# Nanobody mutations against a STAS/SEC14 domain-containing protein

Target, a STAS/SEC14 domain-containing protein: MYKFSEEFVVETGFLRVTTRGEFALDELFGFIGRVKAEAEAADRDRIMIDSSEIEGILTEADRFQGGQKVAEVFAGEMKVVWIMPADQITKLGEMAAVNRGADFLVTASQDEALKWLLED

Starting nanobody: QVQLAESGGGLVQPGGSLRLSCSASGGDGGFAYMGWYRQAPGKQRELVASILFPPKEMTNYADSVKGRFTISRDNVEKRVYLEMNNLKPEDTAVYYCNAVYKNEEYWGQGTQVTVSS

Structure prediction before any mutation:
Amino acid sequence: MYKFSEEFVVETGFLRVTTRGEFALDELFGFIGRVKAEAEAADRDRIMIDSSEIEGILTEADRFQGGQKVAEVFAGEMKVVWIMPADQITKLGEMAAVNRGADFLVTASQDEALKWLLED
Amino acid sequence: QVQLAESGGGLVQPGGSLRLSCSASGGDGGFAYMGWYRQAPGKQRELVASILFPPKEMTNYADSVKGRFTISRDNVEKRVYLEMNNLKPEDTAVYYCNAVYKNEEYWGQGTQVTVSS
């Protein structure tokens, strides 16, 4: 069992965030706020969140609330891609965020994430 | 107490059509998300189609059903529908209605769809 952890790397053109371990909905809200703050501090408006090795199972209710938070924090300001394990992707979080104006993608593909994030 | 009830399942020949309905009771309205999942014998439950509202209506479909299935809703009646056309044997499964209301997840009991010659 791993505690939730996060690591920030400032890349050319975007902020990379790598997460590991297991997290609950409460940690997700705090995490999203920290990502926004770090992106602002690094002068980046494109963010890649790599959660490909994250553990835990989210409910659809959790995904909906997460998507709302993503839009609340990032919409109109930043472009965000979130990499998740394929078996954890149901699109609800992405839909909730995009429906509220976020420029946001959830994918299992590292290559798709990078390509999408750096497109105009 | 929110409760979901599915209806409209049955036996149909390949190429046929069915319309599933899911009704919600016990809430005061305002379902943000409703969807259909299915589970075939020996397989994991999988997303089939979903609809999100508000503020804008958005829909999502599994690749295996795109172009054949259509999800829609009637917010006044608190219902969601799944129109299933050009049904194939691989669509055989128990179909479940799912909803999110006041940050809680709810599931129906399921309705059987069987596509067989």

The target site was mostly helical, with one stretch running from Thr59 to Gln68 and another from Thr90 to Arg100. It offered hydrophobic side chains (Phe64, Leu92, Met95) alongside polar and charged ones (Glu60, Gln65, Asn99, Arg100). Numbering is sequential along each chain, and every mutation is in the nanobody. All structures and binding effects here were predicted by a model, not measured.

## Alanine 32 to valine, tyrosine 33 to methionine, serine 50 to aspartate

With Val32, Met33 and Asp50, the nanobody was predicted to bind far less avidly than the starting design. In CDR1, Ala32 had rested against target Phe64 and Tyr33 against target Leu92, while Ser50 in CDR2 had grazed target Met95. The variant could not be placed reliably, and no single mutation could be blamed.

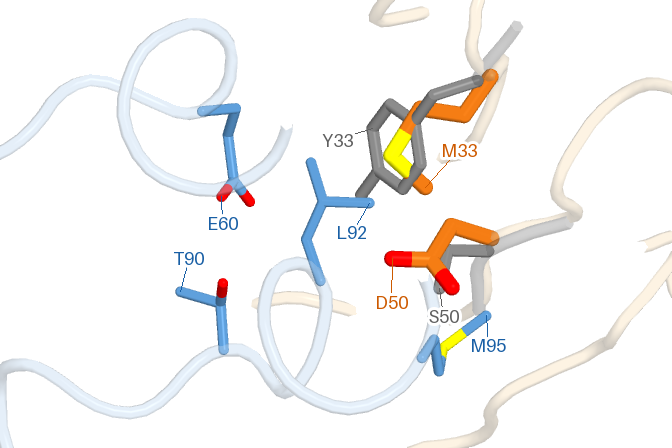
Tyrosine 33 to methionine and serine 50 to aspartate overlaid on the earlier pose, with old side chains gray, new ones orange, and target Glu60, Thr90, Leu92 and Met95 blue. Dashes in these pictures mark polar contacts in a single prediction; the text follows the consensus of the predictions, so the two can differ.

## Glutamate 104 to lysine

Lys104 left the nanobody an about equally good binder in the model and was not kept. Either side chain at this CDR3 position only brushed target Ala61, which may explain why reversing the charge mattered so little.

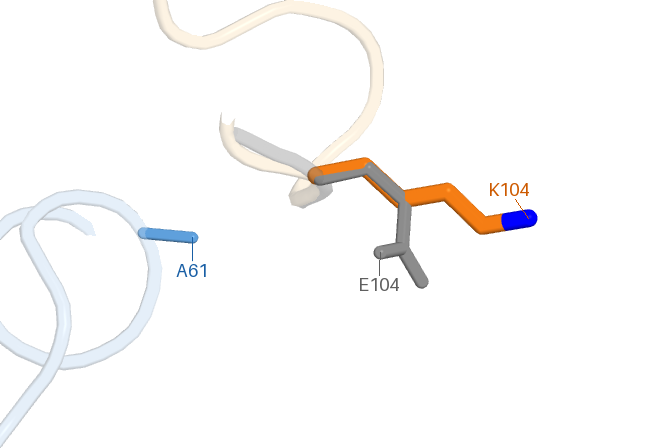
Glutamate 104 to lysine beside target Ala61.

## Leucine 52 to valine, lysine 56 to tyrosine, valine 100 to alanine

Together, these mutations pushed predicted binding sharply downward. Leu52 had touched target Phe64, Met95, Ala96 and Asn99, and Val100 had covered target Glu60, Ala61 and Phe64. Lys56 had made a backbone hydrogen bond to target Asn99. Shortening two hydrophobic side chains plausibly loosened the packing, but no dependable pose emerged to show it.

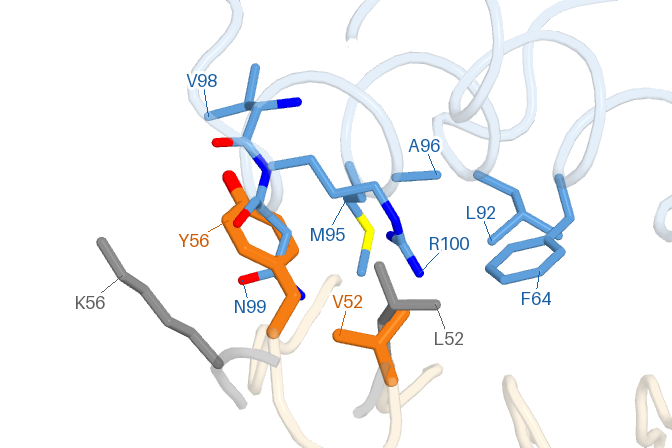
Leucine 52 to valine and lysine 56 to tyrosine, overlaid on the earlier pose near target Phe64, Met95 and Asn99.

## Methionine 58 to glutamate

In predicted binding, the Glu58 variant was severely impaired. Met58 in CDR2 had lain across target Met95, Val98 and Asn99, and the variant had no convincing pose. Burying a carboxylate against this largely nonpolar patch was probably costly.

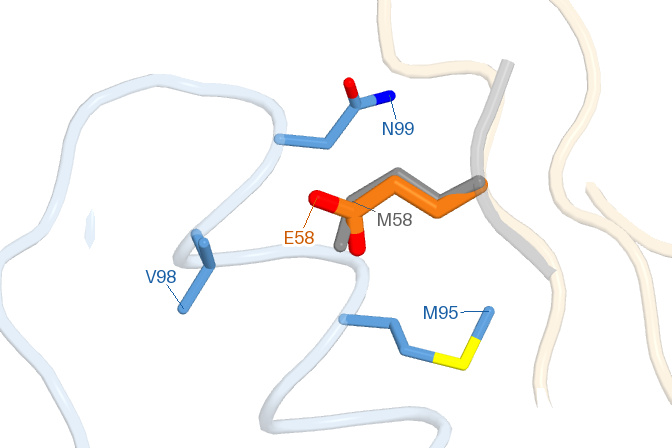
Methionine 58 to glutamate, overlaid on the earlier pose near target Met95, Val98 and Asn99.

## Proline 55 to isoleucine, methionine 58 to leucine, asparagine 103 to lysine

With these mutations, the nanobody was expected to bind much less avidly. Pro55 had contacted target Asn99, and Asn103 target Gln65. Leucine kept position 58 hydrophobic but introduced a branch that may have fitted poorly. The pose was uncertain, and either of the other mutations could have been responsible.

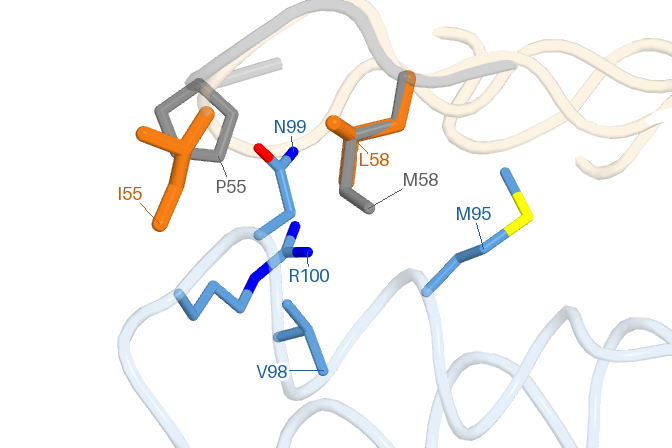
Methionine 58 to leucine and proline 55 to isoleucine, overlaid on the earlier pose near target Met95 and Asn99.

## Proline 54 to glutamate

Glu54 made the nanobody a stronger predicted binder, and this became the best design so far. The CDR2 residue kept proline's backbone hydrogen bond to target Asn99, added another to target Arg100, and leaned against target Phe64. Leu52 lost its contact with target Ala96. Removing the proline ring may have let the loop settle more favorably.

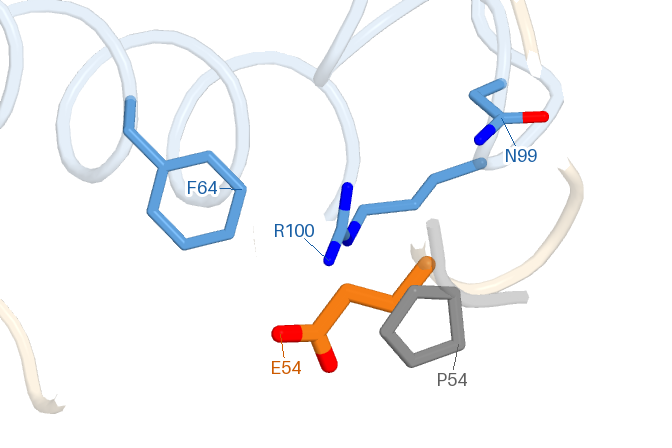
Proline 54 to glutamate with target Phe64, Asn99 and Arg100.

## Serine 50 to asparagine, asparagine 98 to serine, glutamate 105 to tyrosine

These mutations drove computed binding far below the best design so far. Ser50 and Asn98 had scarcely reached the target, whereas Glu105 in CDR3 had touched target Thr59 and hydrogen-bonded to the backbone of target Glu60. Losing that bond was a plausible cause, although the variant gave no reliable pose.

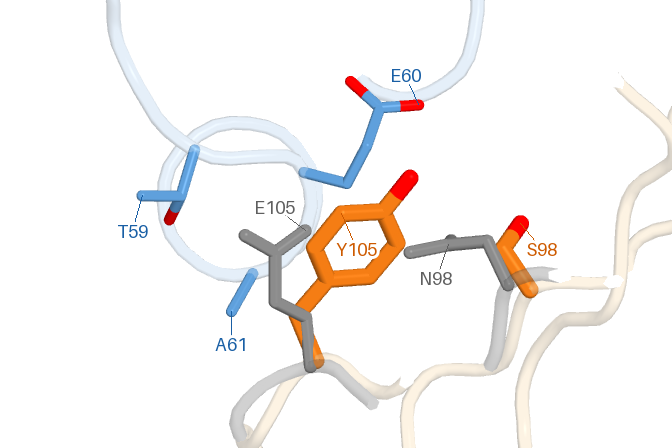
Glutamate 105 to tyrosine and asparagine 98 to serine with target Thr59, Glu60 and Ala61.

## Glutamate 54 to lysine, lysine 102 to glutamine, asparagine 103 to glycine

Binding-wise, this variant was modelled as impaired. Lys54 kept both backbone hydrogen bonds but lost the packing against target Phe64 and brought a positive charge near target Arg100. Gly103 gave up most of the contact with target Gln65. Either could have mattered, while position 102 made no consistent contact before or after.

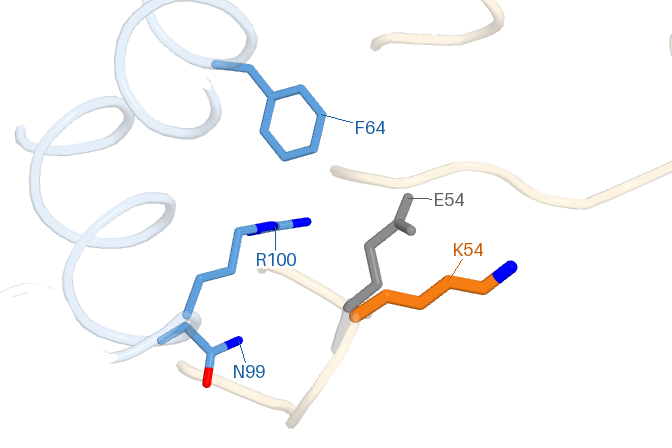
Glutamate 54 to lysine with target Phe64, Asn99 and Arg100.

## Serine 50 to threonine, proline 55 to leucine, asparagine 103 to glycine

With Thr50, Leu55 and Gly103, the nanobody was predicted to bind less avidly. The first two preserved their predecessors' contacts, but glycine again loosened the hold on target Gln65, making it a suspect. Elsewhere, Glu54 traded its backbone bond to target Arg100 for a salt bridge, and Glu105 lost contact with target Thr59.

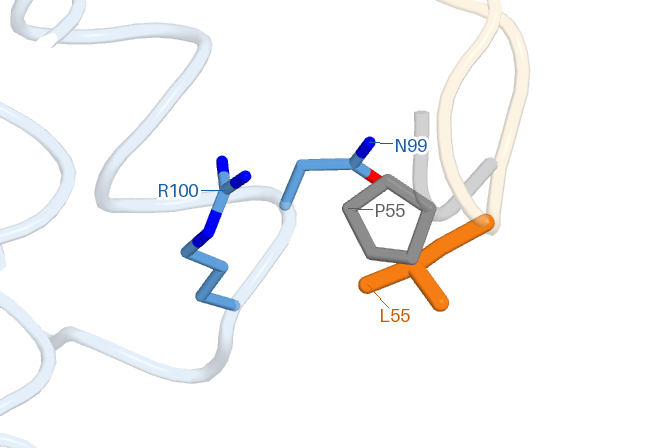
Proline 55 to leucine with target Asn99 and Arg100.

## Proline 55 to tyrosine, lysine 56 to asparagine, valine 100 to isoleucine

These mutations left the nanobody a stronger binder in the model, and all were carried forward. Ile100, one carbon larger, reached target Phe64, which valine had no longer been contacting. Tyr55 lay against target Arg100, and Asn56 retained the backbone bond to target Asn99.

Glu54 exchanged its backbone bond to target Arg100 for a salt bridge. Framework Asn60 gained a hydrogen bond to the target backbone at Thr90, and Glu105 gained one at Ala61 while leaving target Thr59. Fuller packing may have helped, but no mutation was tested alone.

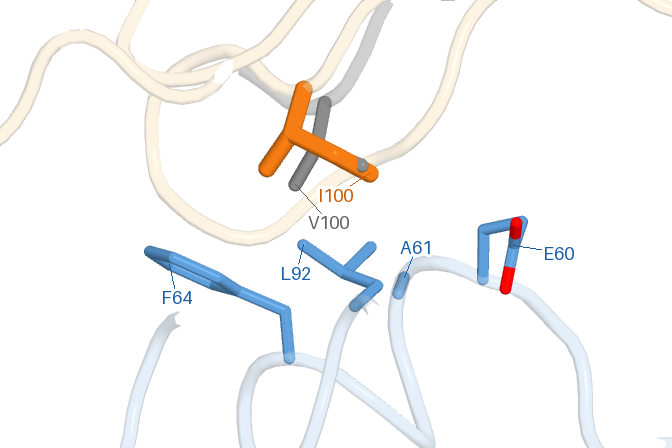
Valine 100 to isoleucine with target Glu60, Ala61 and Phe64.

## Leucine 52 to glycine

Gly52 pushed predicted binding downward from the best design so far. Leucine had bridged target Phe64, Met95 and Asn99, whereas glycine only skimmed Met95, probably leaving a cavity. New contacts from Asn56 to target Asn99 and from Met58 to target Val98 apparently did not compensate.

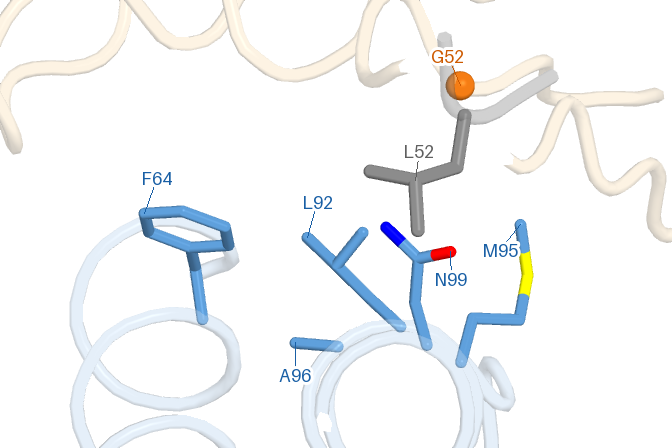
Leucine 52 to glycine with target Phe64, Met95 and Asn99.

## Leucine 52 to phenylalanine

In computed binding, the Phe52 variant was greatly impaired. The ring kept leucine's contacts and added target Leu92 and Ala96, so the contacts alone did not explain the loss. It may have crowded a space better suited to leucine.

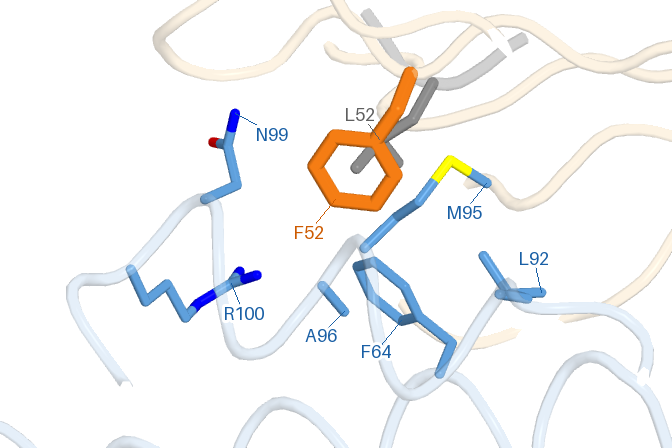
Leucine 52 to phenylalanine with target Phe64, Leu92, Met95 and Ala96.

## Asparagine 98 to alanine

With Ala98, the nanobody was expected to bind more avidly, and the mutation was kept. Asn98, at the base of CDR3, had only grazed target Glu60, and alanine made no lasting contact. The contacts offered no explanation, though a smaller side chain might have helped its neighbors settle.

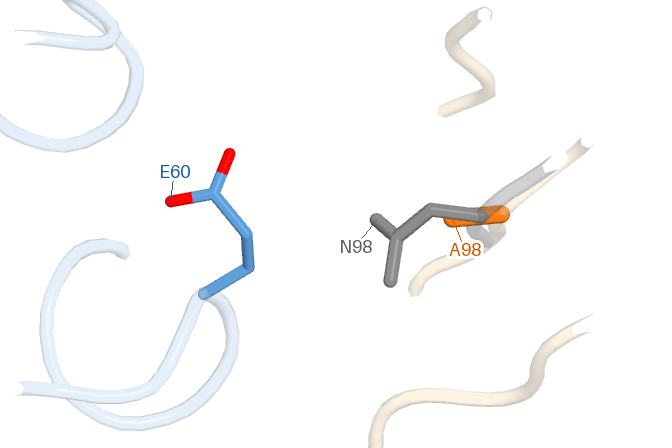
Asparagine 98 to alanine near target Glu60.

## Tyrosine 33 to arginine

Arg33 left the nanobody a far weaker predicted binder than the best design so far, with no trustworthy pose. The tyrosine had rested on target Leu92, a nonpolar surface that probably suited an aromatic ring better than a flexible, charged side chain.

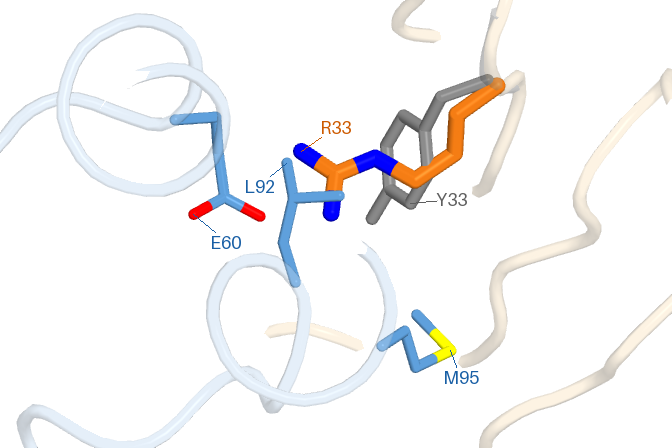
Tyrosine 33 to arginine, overlaid on the earlier pose near target Glu60, Leu92 and Met95.

## Glutamate 105 to tyrosine

On its own, Tyr105 sent modelled binding steeply downward. Glu105 had hydrogen-bonded to the backbone of target Glu60 and Ala61. A carboxylate accepts such bonds well, and a bulky phenol probably could not replace it, although the variant's placement was unresolved.

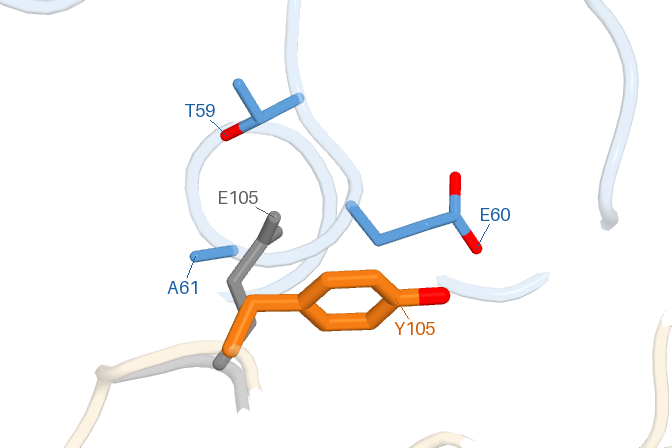
Glutamate 105 to tyrosine with target Thr59, Glu60 and Ala61.

## Serine 50 to asparagine, threonine 59 to asparagine, asparagine 103 to isoleucine

Binding-wise, this variant was predicted to be impaired. Asn50 gained a hydrogen bond to the backbone of target Thr90, and nanobody position 59 stayed marginal. Ile103 still touched target Gln65 but lost asparagine's hydrogen bonds to target Gln65 and Gln68, while Ile100 lost target Ala61. Those losses may have outweighed the gain.

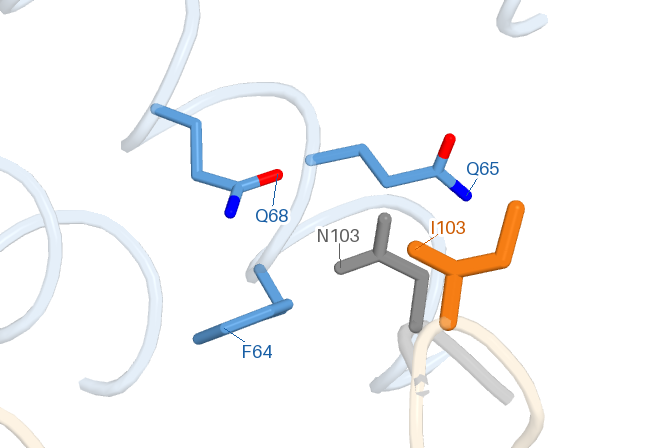
Asparagine 103 to isoleucine with target Phe64, Gln65 and Gln68.

## Tyrosine 33 to tryptophan, leucine 52 to phenylalanine, tyrosine 55 to aspartate

With these mutations, the nanobody was computed to bind less avidly. Trp33 reached target Glu60 as well as Leu92, and Phe52 again spread onto target Leu92 and Ala96. Asp55 replaced packing against target Asn99 and Arg100 with a backbone bond to Asn99. Among other shifts, Glu54 lost its bond to target Asn99 while Asn56 gained one. Phe52 was the likeliest liability, given its effect alone.

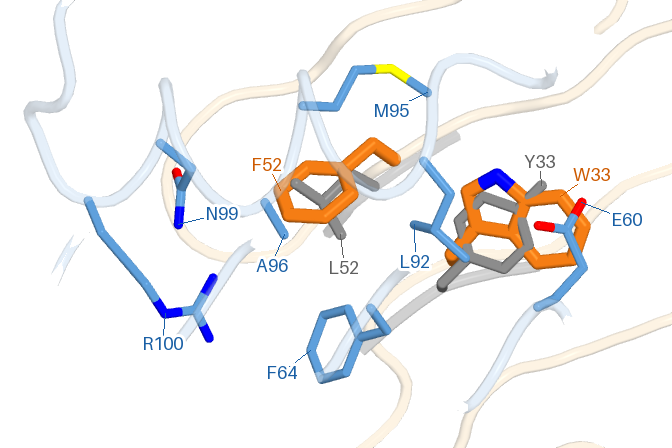
Leucine 52 to phenylalanine and tyrosine 33 to tryptophan with target Glu60, Phe64 and Leu92.

## Final design and the target's preferences

The best design overall: QVQLAESGGGLVQPGGSLRLSCSASGGDGGFAYMGWYRQAPGKQRELVASILFEYNEMTNYADSVKGRFTISRDNVEKRVYLEMNNLKPEDTAVYYCAAIYKNEEYWGQGTQVTVSS

It carried Glu54, Tyr55, Asn56, Ala98 and Ile100, had a confidently modelled interface, and was predicted to bind far better than the starting nanobody.

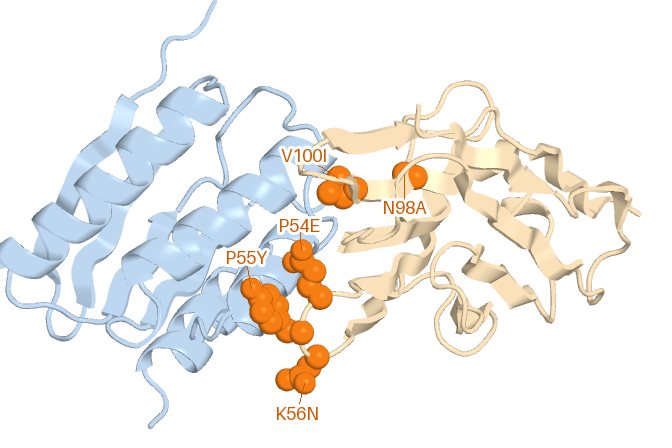
The final complex, with the target pale blue, the nanobody pale orange and the mutated side chains as orange spheres.

The predictions favored well-fitted hydrophobic cover for target Phe64, Leu92 and Met95: tyrosine at nanobody position 33, leucine at 52, methionine at 58 and, as part of a combination, isoleucine at 100. Around this patch, they favored polar anchors. These were CDR2 backbone bonds to target Asn99, Glu54 beside target Arg100, Asn103 against target Gln65 and Gln68, and Glu105 on the target backbone at Glu60 and Ala61. At nanobody position 98, they preferred a small alanine to asparagine.

They disfavored the charged replacements Arg33 and Glu58, tyrosine at 105, and both glycine and phenylalanine at 52. Every combination that replaced Asn103 also fared worse, and extra contacts alone did not ensure stronger predicted binding.